# Side-chain replacements in a nanobody designed against a Bacillales acetyltransferase

The target was ribosomal-protein-alanine N-acetyltransferase from Bacillales.

Target sequence: METERFLLRQMTLEDSPAVFEIFSDPDVTKDMGEAPFEHVAQAEDVIRFMNSLYEQNQAIRWGIIKKEDSTLVGTCGYNGWETNRGSRGEIAYDLAKKHWRQGYMSEILKKVITFGFETMGLNRIEAFTYLDAAPSIRLLQKMGFQEEGILRGYAYSQGKYLDNRCFSLLKQEWEESMK

Starting nanobody, numbered sequentially along the chain: EVQLQASGGGLVQAGGSLRLSCAASGRTSSSYITAWFRQAPGKEREFVTAISDSNEVPSYTDSVKGRFTISRDNAKNTVYLEMNSLKPEDTAVYYCATGLSLFLNRRFRPSSFAYWGQGTQVTVSS

Here is the predicted structure of the unmutated complex.
């Protein structure tokens, strides 16, 4: 799957050094409520974990490859979806800090959103942020997501329940925005 | 690869107790969360309780608070579920599951756990 500047592909263990670099940055991991990685083996575990979920039809997580130099700059996909009682999926994304503020994630998410609506057949795409995650909040608003409210005690992180903001985008809204 | 073995199920009268075990192998130095889920006939799999490797504060679904206790023995790579004051509505197949804590910053969904043990039946007679 491709955009102008990026290739989205399944990760392999050869991607472990790049994944380690992304999640060893405390600015990246703080919005996930986790400590930075200290060992490349933790990145290998992430790749194996996400590929196992993909094989079980539970989640999708692509590596984001910059075409210019073939470097992995982030990951994106869907943390899960529901098909039995609606058609909704939870979009997820991360980017190495050195690649922030260059329009990268907005370009990437346009393609991931299209995949969710057209290939996965979703009616609704959801996203969750911590209350003070301003860069992610601004990105979701830019992509046309509507904030629906605060989910109290929704996330469990480091032994605590934390509130999340819930954002959504409906297929009809997305189709109208493309007119 | 992470592998999980759940055991300890059985038949018990209402008000009784059981202890379930979830033994793990193939884990790395990563931080994991281990959870128990249960599935009654004709129902969806539901979260019961979880405990992380990195802290001792467990999480419980409301219907089991005060009756169930999750604990871990790191030397044995085993997580235990002590179930007390059992009720007929606790009857289900119980599954243990594990996943990386990095991706579990939300409420515990089955889709957040990549590694699952085989179920163990718990039956509570009235």
């Amino acid at each position: 799957m491709e955009t102008e500047r990026f290739l989205l592909r399944q990760m392999t263990l050869e991607d472990s050094p790049a994944v380690f670099e992304i999640f060893s940055d405390p600015d990246v991991t703080k919005d996930m409520g986790e400590a930075p990685f200290e060992h490349v083996a933790q990145a290998e575990d992430v790749i194996r974990f996400m590929n196992s979920l993909y094989e079980q039809n539970q989640a999708i997580r692509w590596g984001i490859i910059k075409k210019e130099d073939s470097t992995l700059v982030g990951t994106c996909g869907y943390n899960g979806w529901e098909t039995n009682r609606g058609s909704r999926g939870e979009i997820a994304y991360d980017l190495a800090k050195k690649h922030w503020r260059q329009g990268y994630m907005s370009e990437i998410l346009k393609k991931v959103i299209t995949f969710g609506f057209e290939t996965m057949g979703l009616n609704r795409i959801e996203a969750f942020t911590y209350l003070d995650a301003a860069p992610s909040i601004r990105l979701l608003q830019k992509m046309g997501f509507q904030e629906e409210g605060i989910l109290r005690g929704y996330a469990y992180s480091q032994g605590k329940y934390l509130d999340n903001r819930c954002f959504s985008l409906l297929k009809q809204e997305w189709e109208e925005s493309m007119k | 690869e992470v592998q999980l073995q759940a055991s300890g199920g059985g038949l018990v009268q209402a008000g009784g107790s059981l202890r379930l075990s979830c033994a793990a192998s193939g884990r790395t130095s990563s931080s994991y969360i281990t959870a128990w889920f249960r599935q009654a006939p004709g129902k969806e799999r539901e979260f019961v309780t979880a405990i992380s490797d990195s802290n001792e504060v467990p999480s419980y679904t409301d219907s089991v608070k005060g009756r169930f206790t999750i604990s871990r023995d790191n030397a044995k790579n085993t997580v235990y579920l002590e179930m007390n004051s059992l009720k007929p509505e606790d009857t289900a197949v119980y599954y243990c599951a594990t996943g990386l804590s990095l991706f579990l910053n939300r409420r515990f969904r089955p889709s957040s756990f990549a590694y699952w043990g085989q179920g163990t039946q718990v039956t509570v007679s009235s």

All structures and binding outcomes below were predicted by computation, and none was tested by experiment.

## 1. S111G

S111G was predicted to benefit binding relative to the starting design, and it became the baseline. In CDR3, serine had rested against target Q58, whereas glycine only grazed Q58 and L53. Binder S52 and S54 gained contact with target Q158, while binder R109 lost its salt bridge to target E90. Glycine's backbone freedom may have let the loop settle more favorably.

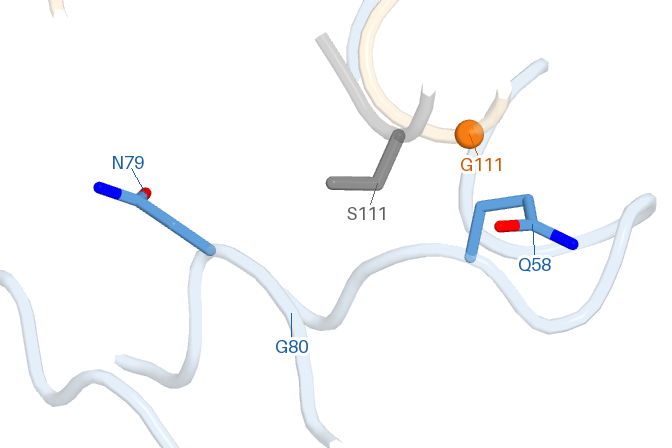
S111G beside target Q58, N79 and G80, with the old side chain gray, the new one orange and target residues blue. Only one of the repeated predictions is pictured each time, with dashes for its possible hydrogen bonds; the discussion ignores those that don't recur across predictions.

## 2. L102M

The L102M variant outperformed the baseline in the predictions and was carried forward. Methionine kept this CDR3 position's contacts with target F23, M32, E34 and F37 and added a backbone hydrogen bond to E34, although binder S54 drew away from target Q158. The flexible, unbranched side chain probably fitted this largely hydrophobic patch while letting the backbone approach.

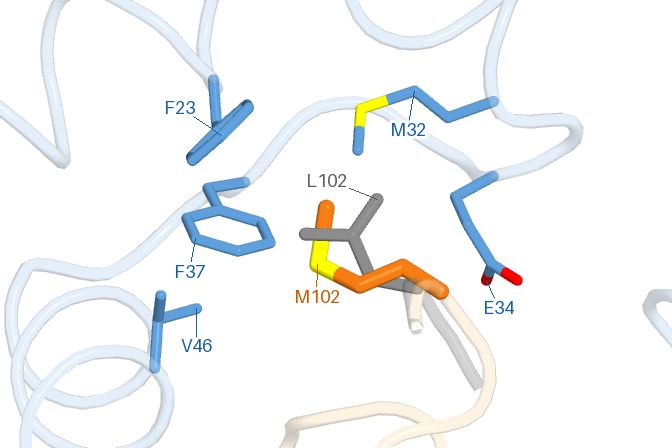
L102M among target F23, M32, E34, F37 and V46.

## 3. R109L

With R109L, predicted binding was looser than the baseline's, and the replacement was discarded. The CDR3 arginine had hydrogen-bonded to the backbone of target N79. Leucine, shorter and unable to donate such a bond, made no lasting contact, and binder M102 also lost target F23. Either loss could have contributed.

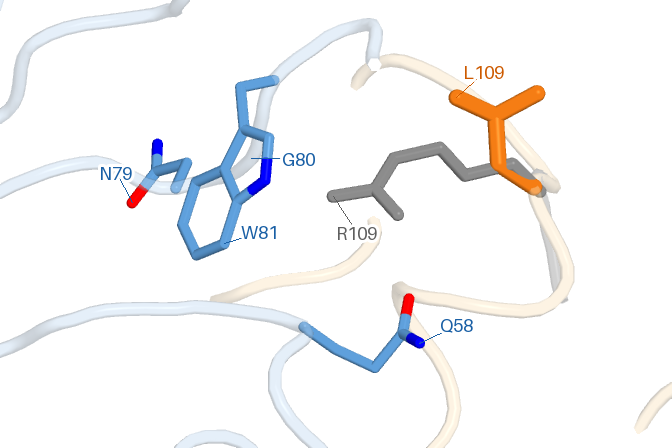
R109L near target Q58, N79, G80 and W81.

## 4. S54A

S54A yielded a binder expected to grip the target about as firmly as the baseline, which was retained. The CDR2 serine had only brushed target Q158 and G159, and alanine made no persistent contact, suggesting that the hydroxyl contributed little.

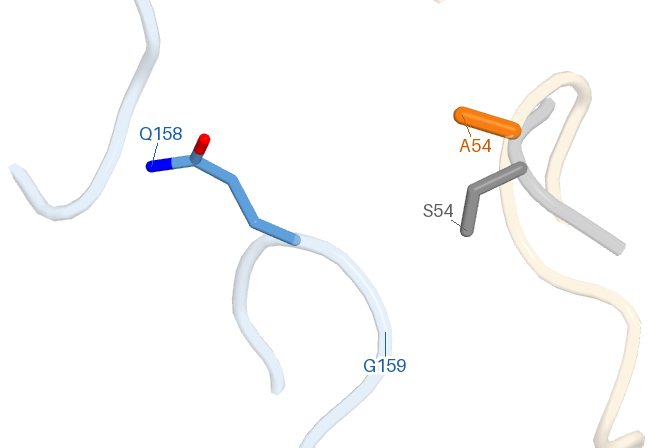
S54A near target Q158 and G159.

## 5. S31F

Taken alone, S31F was predicted to bind less tightly than the baseline and was not kept. The CDR1 serine had skimmed target E34, while phenylalanine lay against F37 and Q42. Binder Y32 gained contact with target D45, and binder F103 with target R61. However, D45 lost its hydrogen bond from binder S30 and its contacts with binder T28 and L100. The bulky ring apparently shifted neighboring residues at a cost that the new contacts did not repay.

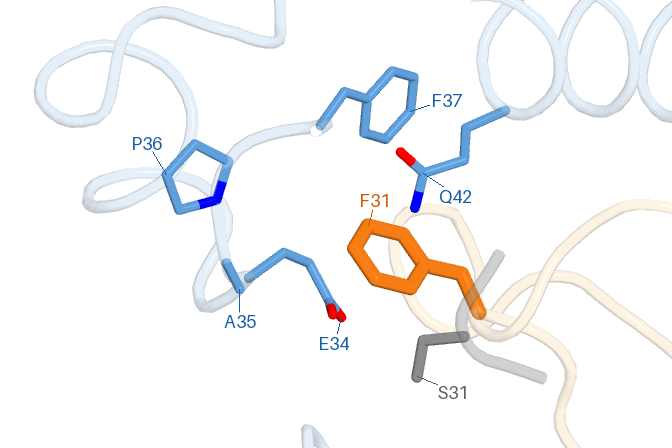
S31F beside target E34, F37 and Q42.

## 6. F113H

F113H was predicted to be strongly detrimental to binding and was rejected. The CDR3 phenylalanine had scarcely met target L53, and histidine scarcely met L53 and Q56, so direct contacts did not explain the result. Elsewhere, binder E56 engaged target Y156, but binder I33, S59 and M102 lost their interactions with target Y156, Y161 and F23, respectively. The hydrophobic ring may have supported the loop from within the nanobody.

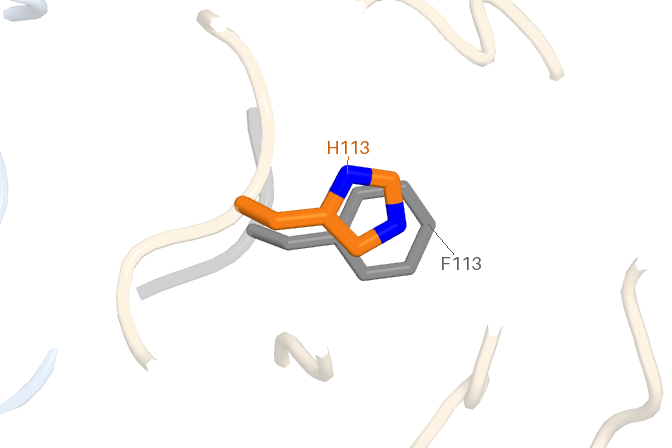
F113H, with no target residue near enough to be drawn.

## 7. L100M

On assessment, L100M matched the baseline in predicted binding and was not adopted. Both side chains at this CDR3 position lay against target D45, V46 and F49. Binder S29 and Y32 took over from T28 and S30 at target D45, and binder N105 lost its backbone hydrogen bond to target Y156. Either aliphatic side chain seemed adequate here.

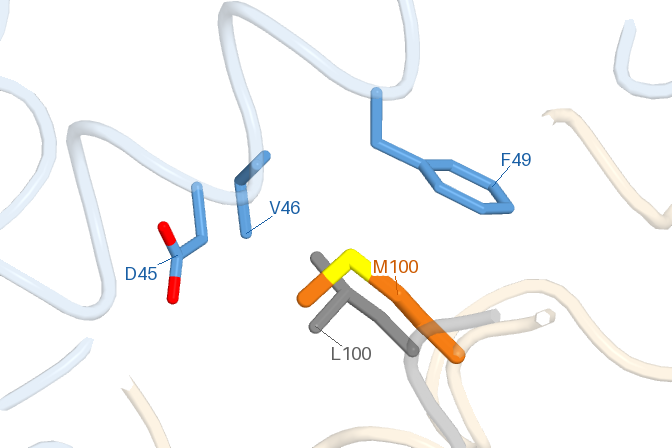
L100M against target D45, V46 and F49.

## 8. V57T+F108S+S112R

The modelled outcome for V57T+F108S+S112R was looser binding, so the baseline stood. In CDR2, T57 lacked valine's backbone hydrogen bond to target Y156. In CDR3, S108 gave up phenylalanine's contact with the same tyrosine, while R112, replacing a serine at the edge of target F49 and L53, reached target N79 and formed a salt bridge with E90.

Binder R106 gained target A155, but binder I33, S59 and R107 lost interactions with target Y156, Y161 and Y154, respectively. Weaker coverage of these tyrosines plausibly outweighed the new charge pair, though no replacement could be blamed individually.

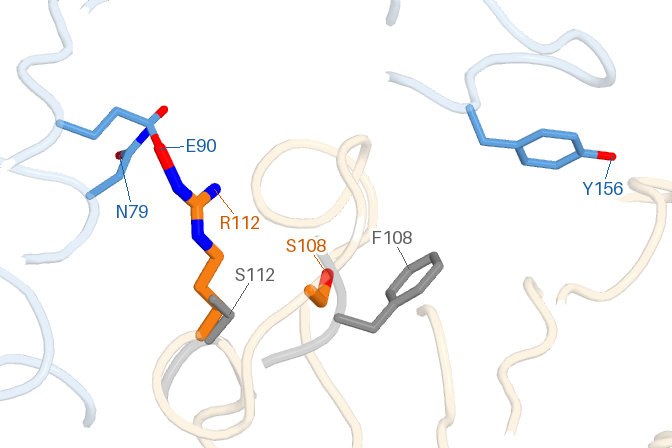
S112R and F108S with target N79, E90 and Y156.

## 9. E56D

E56D gave a binder predicted to hold the target about as firmly as the baseline, which remained in place. Both acidic residues rested against target G159, so side-chain length apparently mattered little at this CDR2 position.

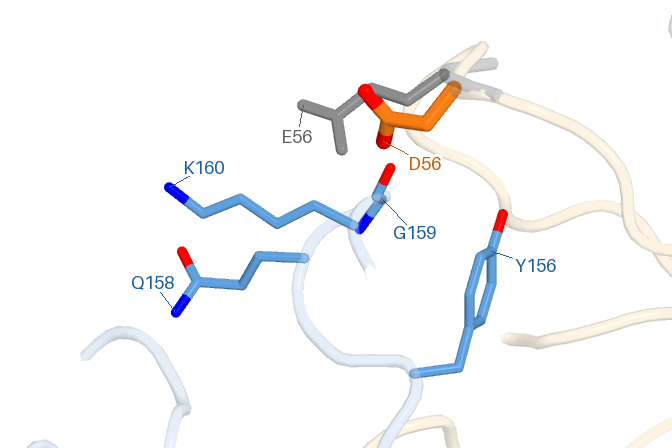
E56D near target Y156, Q158, G159 and K160.

## 10. S31A+S54T+P58L

The S31A+S54T+P58L variant was expected to bind less tightly than the baseline and was set aside. Binder A31 and T54 lost the serines' marginal contacts. In CDR2, L58 pressed more closely on target Y156 than proline had and made a backbone hydrogen bond to Y161, but binder V57 and S59 lost their hydrogen bonds to those tyrosines. Binder M102 lost target F23, while binder S29 and S30 gained backbone bonds to target D45. Removing proline's constraint may have rearranged CDR2, although that effect was not isolated.

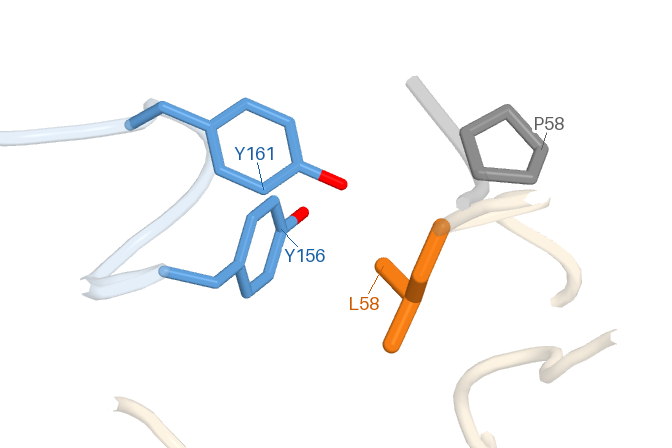
P58L beside target Y156 and Y161.

## 11. Y115L

Y115L was predicted to be highly detrimental to binding and was dropped. Leucine still touched target F49, as the CDR3 tyrosine had. Binder T28 and S30 released target D45, while binder Y32 gained D45 and F103 gained target R61. A similar CDR1 shift had been tolerated with L100M, so it hardly explained so large a decline. The aromatic ring may have suited F49 better or braced the loop.

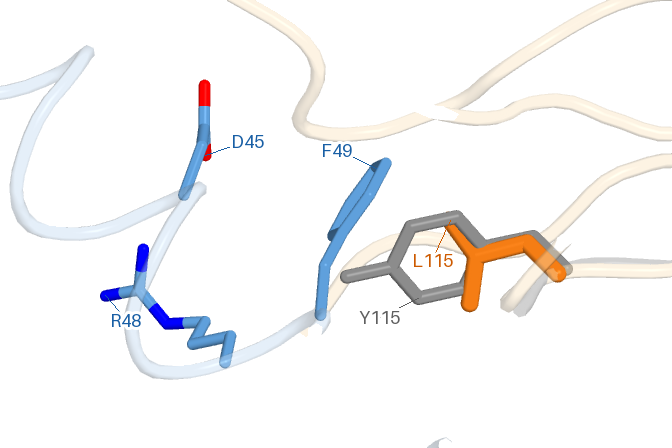
Y115L near target D45, R48 and F49.

## 12. N105R

In the predictions, N105R performed like the baseline and was not carried forward. Arginine preserved this CDR3 position's backbone hydrogen bond to target Y156, adding a salt bridge with target E34 and a hydrogen bond to the M32 backbone. The cost of ordering and desolvating a long charged side chain may have offset these gains.

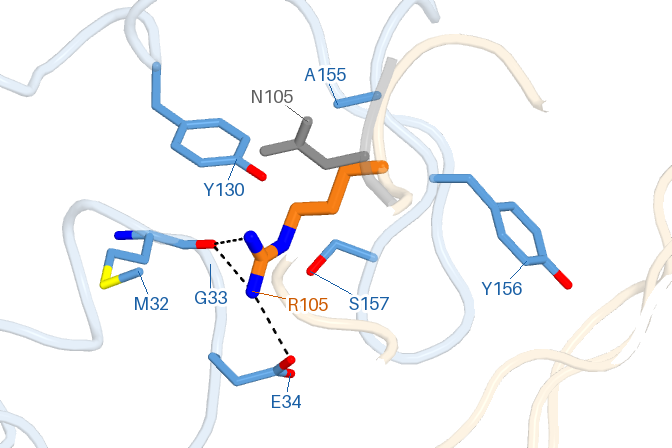
N105R among target M32, E34, Y130 and Y156.

## 13. F103Y+S112T+Y115Q

Predicted binding was far looser with F103Y+S112T+Y115Q, leaving the baseline unchanged. Binder F103 had nestled against target V46, F49 and M50, whereas tyrosine kept V46 and otherwise touched R61. Binder T112 remained peripheral, Q115 lost target F49, and R106 lost its salt bridge to target E90. Added polarity probably disrupted the hydrophobic cover around F49. The result agreed with a need for a ring at position 115, without separating the replacements.

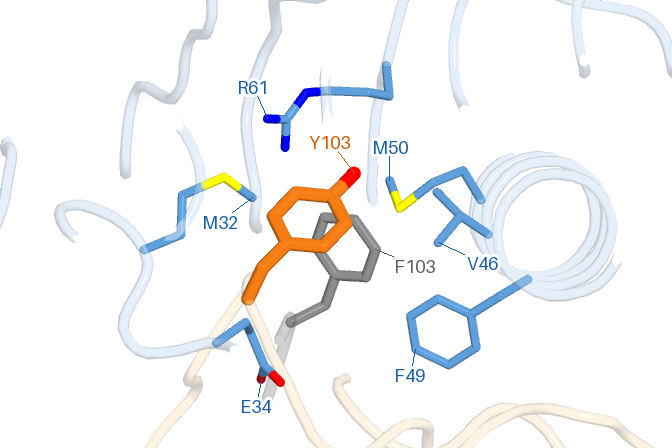
F103Y among target V46, F49, M50 and R61.

## 14. S31T+L104V+S112R

S31T+L104V+S112R yielded a binder predicted to grip more firmly, and it became the baseline. Binder T31 made no stable contact, and position 104 in CDR3 exchanged a glancing contact with target Y156 for one with F49. Binder R112 took over the salt bridge to target E90 from R106, which gained target A155. This charge pair was a plausible contributor, but it had also appeared in the poorer V57T+F108S+S112R variant and was never tested alone.

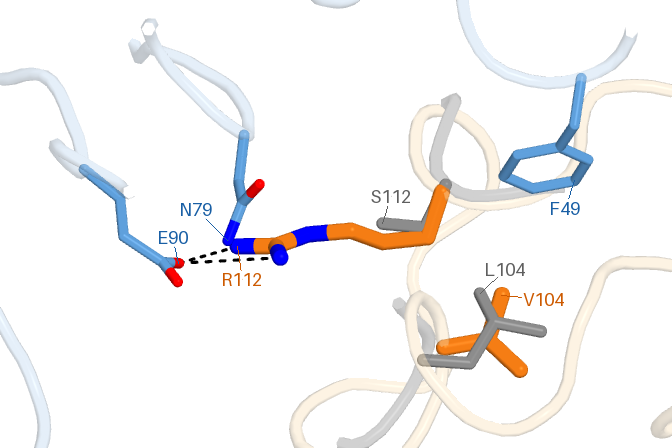
S112R and L104V with target F49, N79 and E90.

## 15. R106Y

By itself, R106Y was expected to bind about as tightly as the baseline and was not retained. The CDR3 arginine had contacted target F128, Y154 and A155 and hydrogen-bonded to N164, whereas tyrosine lay against Y156. Binder E56 lost its hydrogen bond to target G159, and binder N105 lost those to target Y130 and Y156. The contacts did not explain why these losses were tolerated.

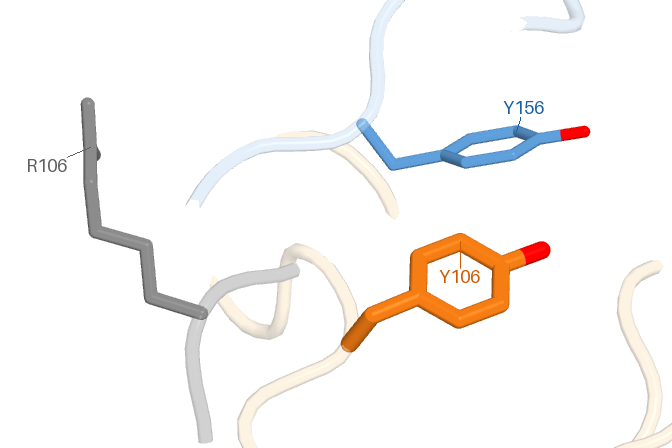
R106Y beside target Y156, with the old binder superimposed on the new pose.

## The final design and the target's preferences

The best design carried S31T+L102M+L104V+S111G+S112R. It was predicted to bind far better than the starting nanobody, with a confidently modelled interface.

Final sequence: EVQLQASGGGLVQAGGSLRLSCAASGRTSSTYITAWFRQAPGKEREFVTAISDSNEVPSYTDSVKGRFTISRDNAKNTVYLEMNSLKPEDTAVYYCATGLSMFVNRRFRPGRFAYWGQGTQVTVSS

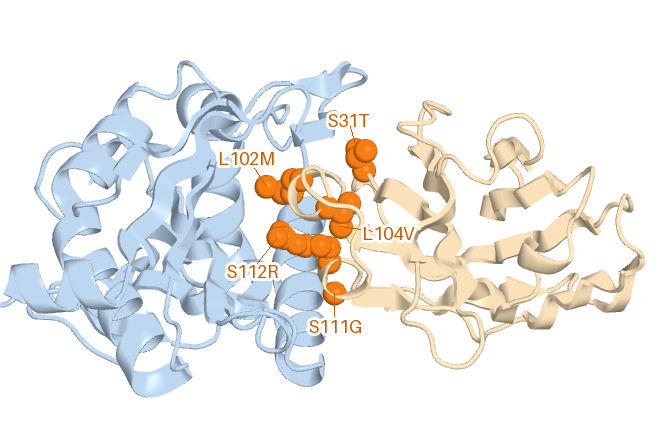
The final complex, with the target pale blue, the binder pale orange and side chains that differ from the start as orange spheres.

The predictions favored an interface carried mainly by CDR3, with hydrophobic side chains over the target's helical surface around V46, F49 and M50. Leucine or methionine served at binder position 100, with phenylalanine at 103 and tyrosine at 115. Methionine was preferred to leucine at 102, against target M32, E34 and F37, and glycine to serine at 111. Arginine was favored over leucine at 109, and arginine at 112 paired with target E90 in the best combination. Binder T28 and S30 hydrogen-bonded to target D45, while E56, P58, N105 and R107 engaged target Y154, Y156 and Y161.

The replacements tried singly at binder positions 54, 56, 105 and 106 made little predicted difference. The predictions disfavored a bulky ring at 31, the loss of F113 or Y115, and combinations that disturbed CDR2's hydrogen bonds to the target tyrosines or made the cover over target F49 more polar.